Researcher: The target is a chemotaxis protein from Parvimonas: MKKKILALVFTCILLAGCSNSQKEKELQTKVEQLEEKNKELEDTIKKLEESQKKYERLSKINKYVEDFTAKYTKSTMFAVATFNDETNSFNIQLLEQAASDVSRMIGYKNNGKVNKNVLDLWETEITGTAIEASNNLKNINVTVKILQPLDKTKTIVEVKDGNVIKDIMK

The starting minibinder is: MSEELKKLARRFDELAGELLEQGYFGWPAYYKKMMANPEAKKKAEEMARIIKEAKRLIEEEEEELERRRRR

Structure prediction before any mutation:
């Protein structure tokens, strides 16, 4: 009698254990699927946040291109600005008389004939314009570059985050 | 380019250099400041006259070349 009862009890435990084990395996599978889905959602959120940061950065840059155009291009024909996304550079091309005067200043430098008025103009109007642009584009990984008037592949002033990193007059 | 145009270009360049050395940059952007200084004003007005005369000579030369091509 005692052995038959133990056999029945063991059979019931095995059947109950099997049922519980199968339910536990289904729950574990569901937990794993939810964890994978959560990781996919986290990755998607990161990509969206990165895209939003890119959009906000380009929006700031495009806004300042418009402001620069209003101040320095349309009213004075001093300079025009473009943004190069491949080089992360805000490129300032001098126009008309500003281009001629800067070319003349570079010539004075090369011939050792730079006077105080020319140095002061370069600092206030050339380097100062680049610093102003850099301060408006601060902390968004943009280098402001003033292009050489006679060779647009070269720069005469470079400023990043308000710091002058190149100035051919100095 | 004609000899008269070359003479105007040299005079324009001389005046622009003199204004630059006096502290006037990017001539159109400094126009009000130049007009407030009698010496700078004279130079700026002469440069404006040089531009008008150069444009007149260029137009005259283009019209002459067009007449010769039509013959």
């Amino acid at each position: 009698m005692k052995k038959k009862i133990l056999a029945l009890v063991f059979t019931c435990i095995l059947l109950a254990g099997c049922s519980n084990s199968q339910k536990e395996k289904e729950l574990q599978t569901k937990v794993e699927q939810l964890e994978e889905k959560n990781k996919e959602l986290e990755d998607t959120i990161k990509k969206l946040e990165e895209s939003q940061k890119k959009y906000e950065r380009l929006s700031k840059i495009n806004k300042y291109v418009e402001d620069f155009t209003a101040k320095y291009t349309k009213s004075t024909m001093f300079a025009v600005a473009t943004f190069n996304d491949e080089t992360n550079s805000f490129n300032i091309q001098l126009l008309e008389q500003a281009a001629s005067d800067v070319s003349r200043m570079i010539g004075y430098k090369n011939n050792g004939k730079v006077n105080k008025n020319v140095l002061d103009l370069w600092e206030t109007e050339i380097t100062g314009t680049a610093i102003e642009a850099s301060n408006n584009l601060k902390n968004i990984n943009v280098t402001v570059k003033i292009l050489q008037p006679l060779d647009k592949t070269k720069t005469i002033v470079e400023v990043k985050d308000g710091n002058v990193i190149k100035d051919i007059m100095k | 380019m004609s000899e008269e145009l070359k003479k105007l270009a040299r005079r324009f360049d001389e005046l622009a250099g003199e204004l630059l050395e006096q502290g006037y940059f990017g001539w159109p952007a400094y126009y009000k400041k130049m007009m407030a200084n009698p010496e700078a004003k004279k130079k700026a007005e002469e440069m404006a006259r040089i531009i008008k005369e150069a444009k007149r000579l260029i137009e005259e030369e283009e019209e002459e070349l067009e007449r010769r091509r039509r013959r």

Modeller: All structures and binding effects here are computed, not measured.

Researcher: What happens in the first trial, with D13S, L20A and E21I?

Modeller: The variant ranks far lower, with no reliable pose. In the starting binder's first helix, Asp13 forms a salt bridge with target Arg104, Leu20 rests against Asp101, Arg104 and Met105, and Glu21 hydrogen-bonds to Tyr108 and Asn117. Removing both charges and shrinking the leucine probably costs too much grip.

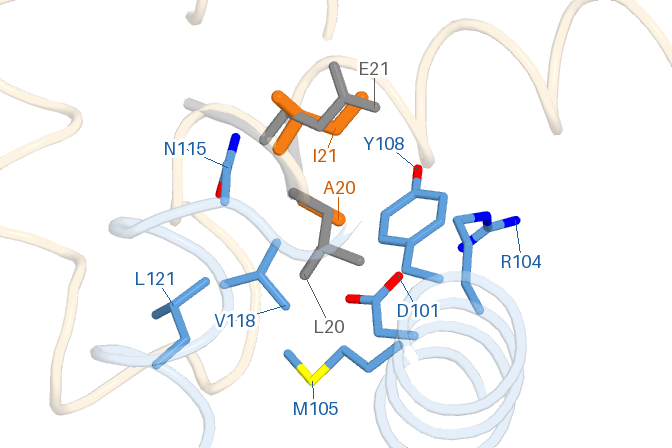
L20A and E21I overlaid on the earlier pose near Arg104, Met105 and Tyr108, with old side chains gray, new ones orange and target residues blue. Throughout, dashed lines are the polar contacts of just the one model drawn; the text counts only contacts that most of the models share.

Researcher: And L20E, Q22E and G23R?

Modeller: These are predicted to diminish binding sharply, leaving the pose uncertain. Binder Gln22 and Gly23 only graze the target, whereas replacing Leu20 would put a negative charge beside target Asp101. That repulsion is a plausible cause, though untested alone.

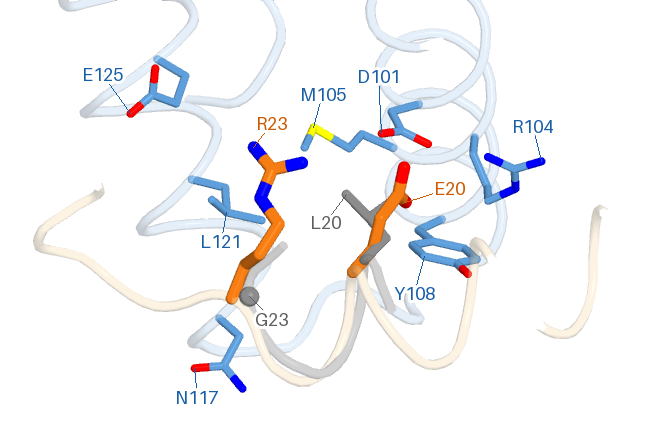
L20E and G23R overlaid on the earlier pose near target Asp101, Met105 and Leu121.

Researcher: What about D13N, L20N and Y24L?

Modeller: They rank far lower, with no dependable placement. Asparagine lacks the charge that pairs binder Asp13 with target Arg104, and is a polar substitute for Leu20's greasy surface. Loop residue Tyr24 only brushes target Leu121, so the other losses look likelier to matter.

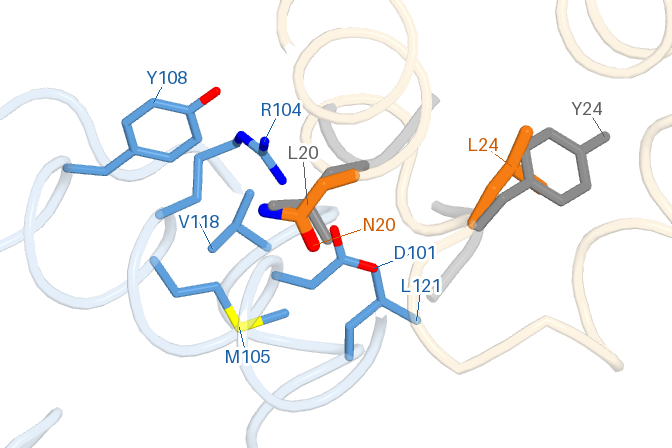
L20N and Y24L overlaid on the earlier pose near target Arg104, Met105 and Leu121.

Researcher: How do E21A, G23E and Y30F fare?

Modeller: Predicted binding falls steeply and the pose is unresolved, so the starting sequence remains the working design. The binder gives up the groups that bond Glu21 to target Tyr108 and Tyr30 to target Glu125. Replacing Gly23 may also strain the loop, since glycine allows unusual backbone angles.

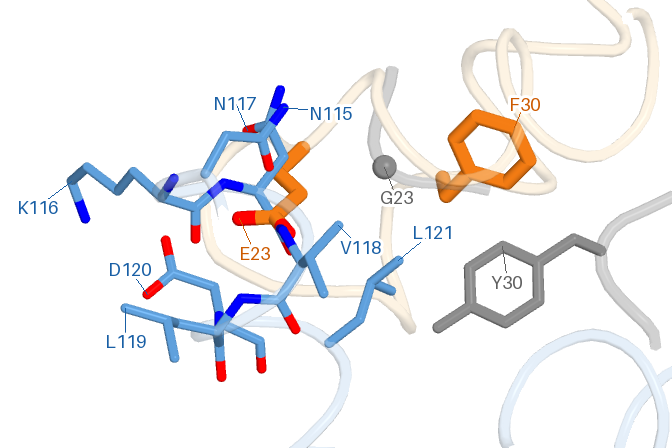
Y30F and G23E overlaid on the earlier pose near target Asn117 and Leu121.

Researcher: What does A16Q do?

Modeller: It ranks higher and enters the working design. Binder Ala16 hardly reaches the target, while the longer glutamine hydrogen-bonds to Ser100 and Asp101, which likely explains the gain. Binder Trp27 also takes over Phe25's contacts with target Phe78 and Ala98.

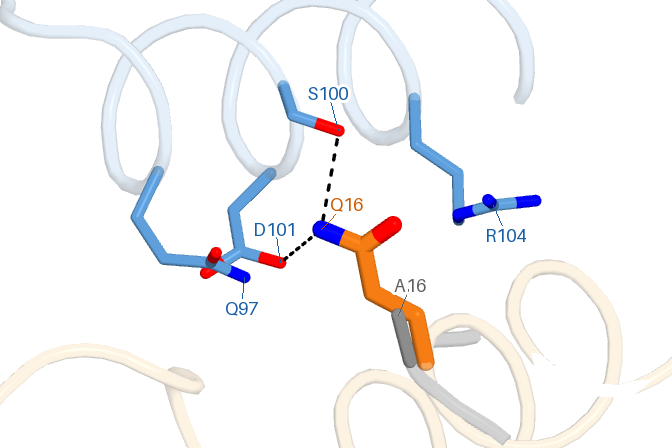
A16Q beside target Gln97, Ser100, Asp101 and Arg104.

Researcher: Next, F12Y, F25M and G26T?

Modeller: Together they are predicted to boost binding greatly, and all carry forward. In the binder's loop, Thr26 keeps glycine's backbone bond to target Asp101 and adds side-chain bonds to Gln97 and Asp101. Flexible Met25 covers the same patch as phenylalanine, including target Met105 and Leu121, and Tyr12 begins to brush Gln97. Binder Gly17 also gains a backbone bond to target Tyr108. The extra hydrogen bonding may help, but no change is isolated.

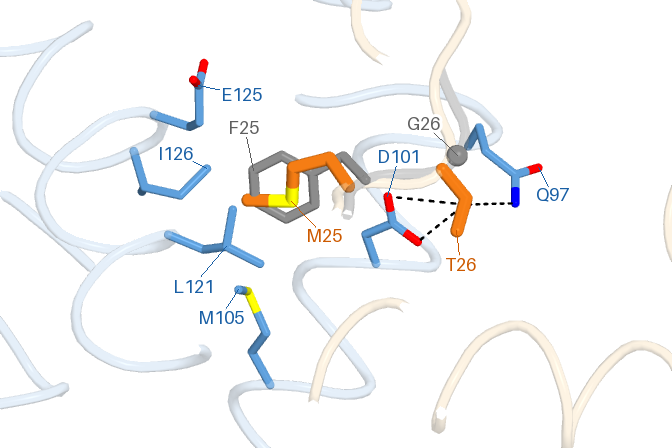
F25M and G26T among target Gln97, Asp101, Met105 and Leu121.

Researcher: And L65A?

Modeller: The ranking barely moves, so it is not kept. Neither side chain, in the binder's third helix, has lasting contact with the target.

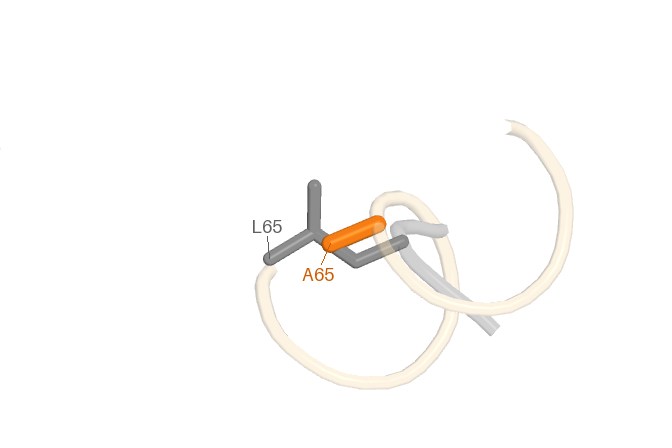
L65A, with the old binder overlaid on the new pose and no target residue close enough to draw.

Researcher: How about Q16S, Y24F and T26G?

Modeller: That combination ranks lower. Binder Ser16 bonds to target Gln97 instead of Ser100 and Asp101, Gly26 retains only the backbone bond to Asp101, and Phe24 grazes Leu121 as tyrosine does. Binder Met25 loses some packing and Gly17 its bond. The thinner network around target Asp101 is a likely cause.

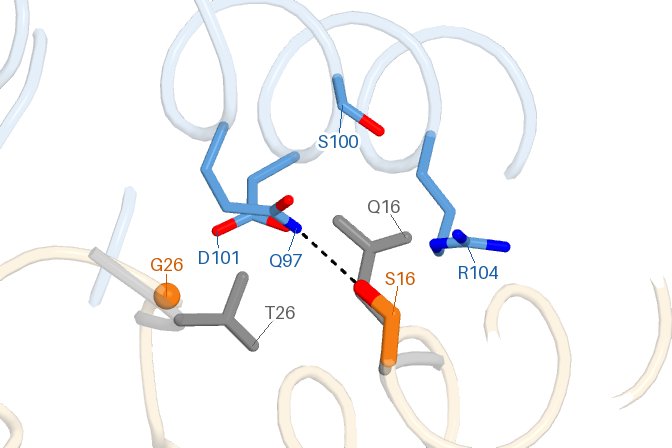
Q16S and T26G beside target Gln97, Ser100 and Asp101.

Researcher: What comes of R69G?

Modeller: Predicted binding is essentially unchanged, and the working design stands. This position near the binder's end holds no steady target contact either way.

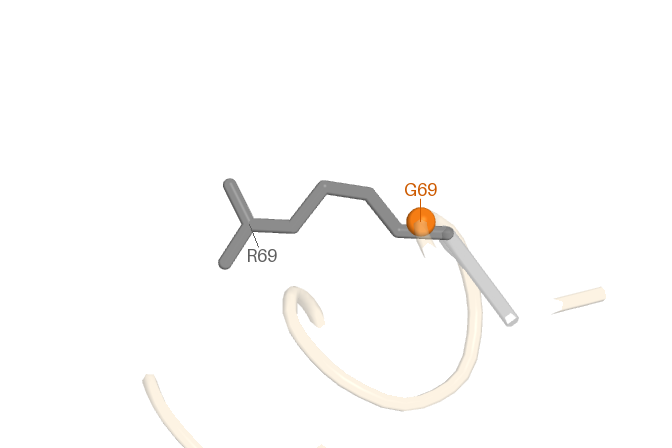
R69G, with the old binder overlaid on the new pose and no target residue close enough to draw.

Researcher: And Q22A, W27T and E45L?

Modeller: This set ranks higher and becomes the working design. Binder Thr27 still lies against target Gln97 and Ala98, but gives up tryptophan's contacts with Met77 and Glu125 and its bond to the Thr76 backbone. Position 22 still only skims target Asn117, and position 45 stays off the interface. The contacts don't explain the gain.

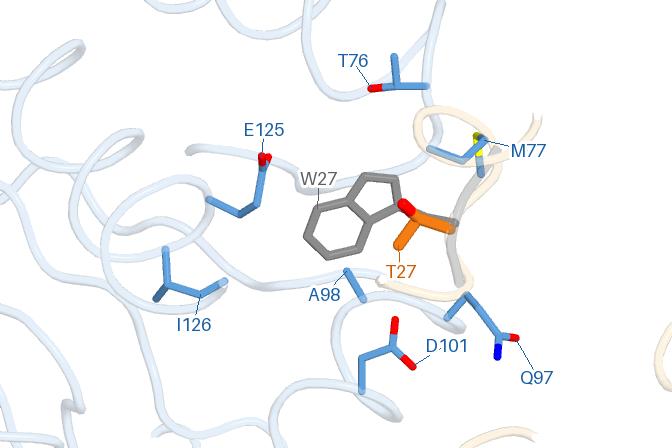
W27T near target Thr76, Met77, Gln97, Ala98 and Glu125.

Researcher: What does A48Q bring?

Modeller: It ranks about level and is left out. In the binder's third helix, neither residue engages the target.

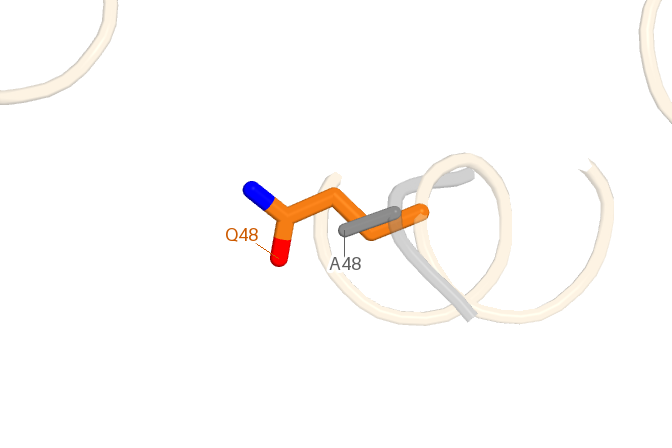
A48Q, with no target residue close enough to draw.

Researcher: What about Y30F, M34I and L65A?

Modeller: They make little predicted difference and are dropped. In the binder's second helix, Phe30 loses tyrosine's hydrogen bond to target Glu125 but still presses against Leu121 and Glu125. The other positions are off the interface, so the hydroxyl seems dispensable in this design.

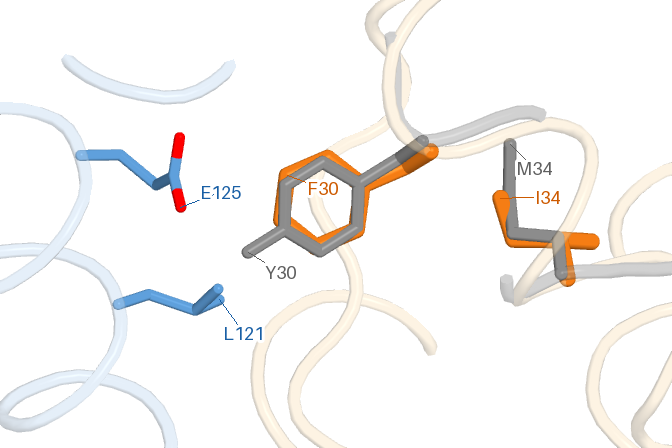
Y30F and M34I, with target Leu121 and Glu125.

Researcher: And M34I, K55E and E63R?

Modeller: The rank holds, as does the working design. None of these binder positions steadily touches the target, which may be why even charge reversals pass unnoticed.

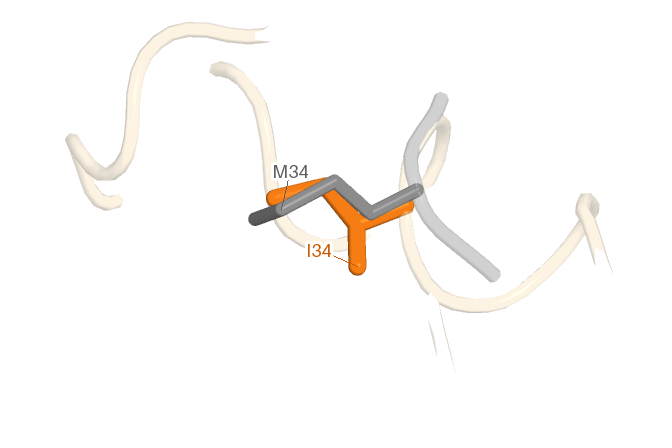
M34I, with no target residue close enough to draw.

Researcher: How do Y12F, T26P and T27Y turn out?

Modeller: They rank far lower. Binder Tyr12 hydrogen-bonds to target Gln97 in the working design, which phenylalanine cannot do. Pro26 has neither a hydroxyl nor a backbone NH, and loses the bonds to target Gln97 and Asp101. Binder Tyr27 reaches target Thr76, Met77 and Phe78 and bonds to Glu125, but apparently cannot compensate.

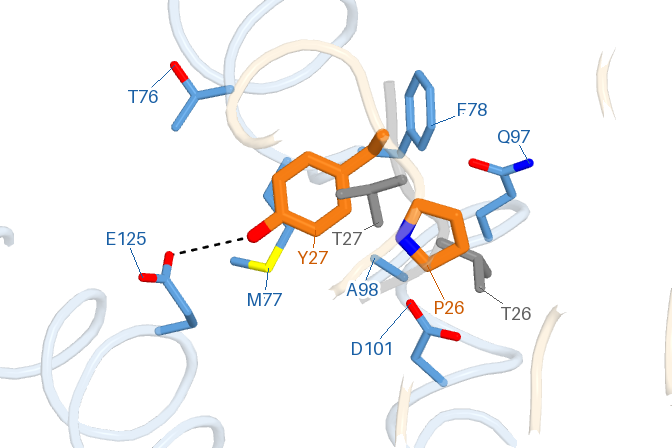
T27Y and T26P near target Phe78, Gln97, Asp101 and Glu125.

Researcher: What about Q16K, G23A and A29S?

Modeller: They are predicted to diminish binding severely, and no trustworthy pose emerges. Lysine replaces binder Gln16, the partner of target Ser100 and Asp101, and may be repelled by nearby Arg104. Ala23 could strain the binder's loop, and Ser29 makes the contact with target Thr76 more polar. Their effects cannot be separated.

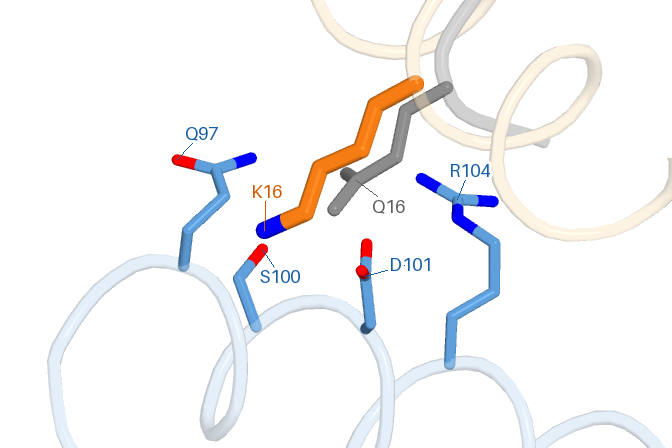
Q16K overlaid on the earlier pose near target Ser100, Asp101 and Arg104.

Researcher: And E53K, E63R and R69G?

Modeller: The variant ranks much the same and is not adopted. All three lie in the binder's third helix, with no persistent target contact before or after.

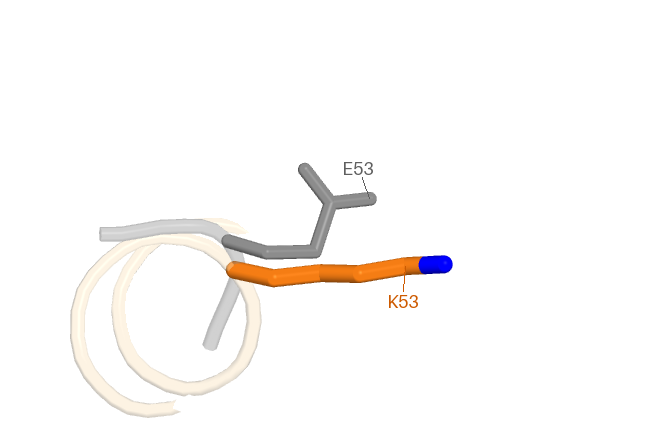
E53K, with no target residue close enough to draw.

Researcher: Which design is best overall?

Modeller: The one carrying F12Y, A16Q, Q22A, F25M, G26T, W27T and E45L ranks far higher than the start, with a confidently predicted interface: MSEELKKLARRYDELQGELLEAGYMTTPAYYKKMMANPEAKKKALEMARIIKEAKRLIEEEEEELERRRRR

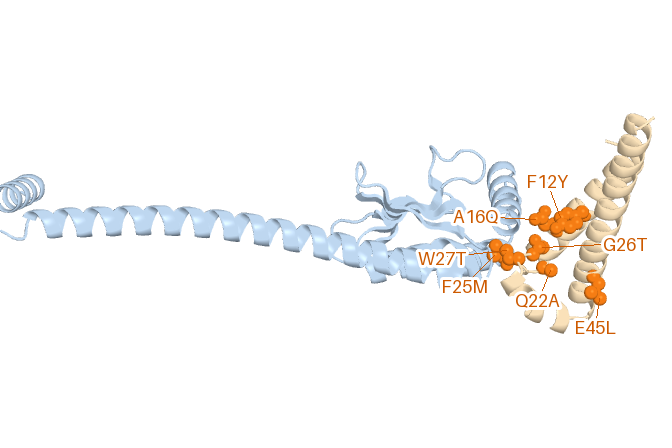
The final complex, with the target pale blue, the binder pale orange and side chains that differ from the start as orange spheres.

Researcher: What does this target want from a binder?

Modeller: The predictions favor neutral hydrogen-bonding side chains facing target Gln97, Ser100 and Asp101, supplied by binder Tyr12, Gln16 and Thr26. They favor keeping acidic Asp13 and Glu21 opposite target Arg104 and Tyr108. Nonpolar packing comes from binder Leu20 against target Asp101 and Arg104, Met25 against Met105 and Leu121, and an aromatic ring at position 30 against Leu121 and Glu125. Small residues suffice at binder positions 27 and 29, while the tested third-helix positions seem to matter little.

They argue against replacing binder Asp13, Leu20, Glu21 or Gly23, or putting lysine at 16 or proline at 26, though each of those warnings rests on changes made in combination.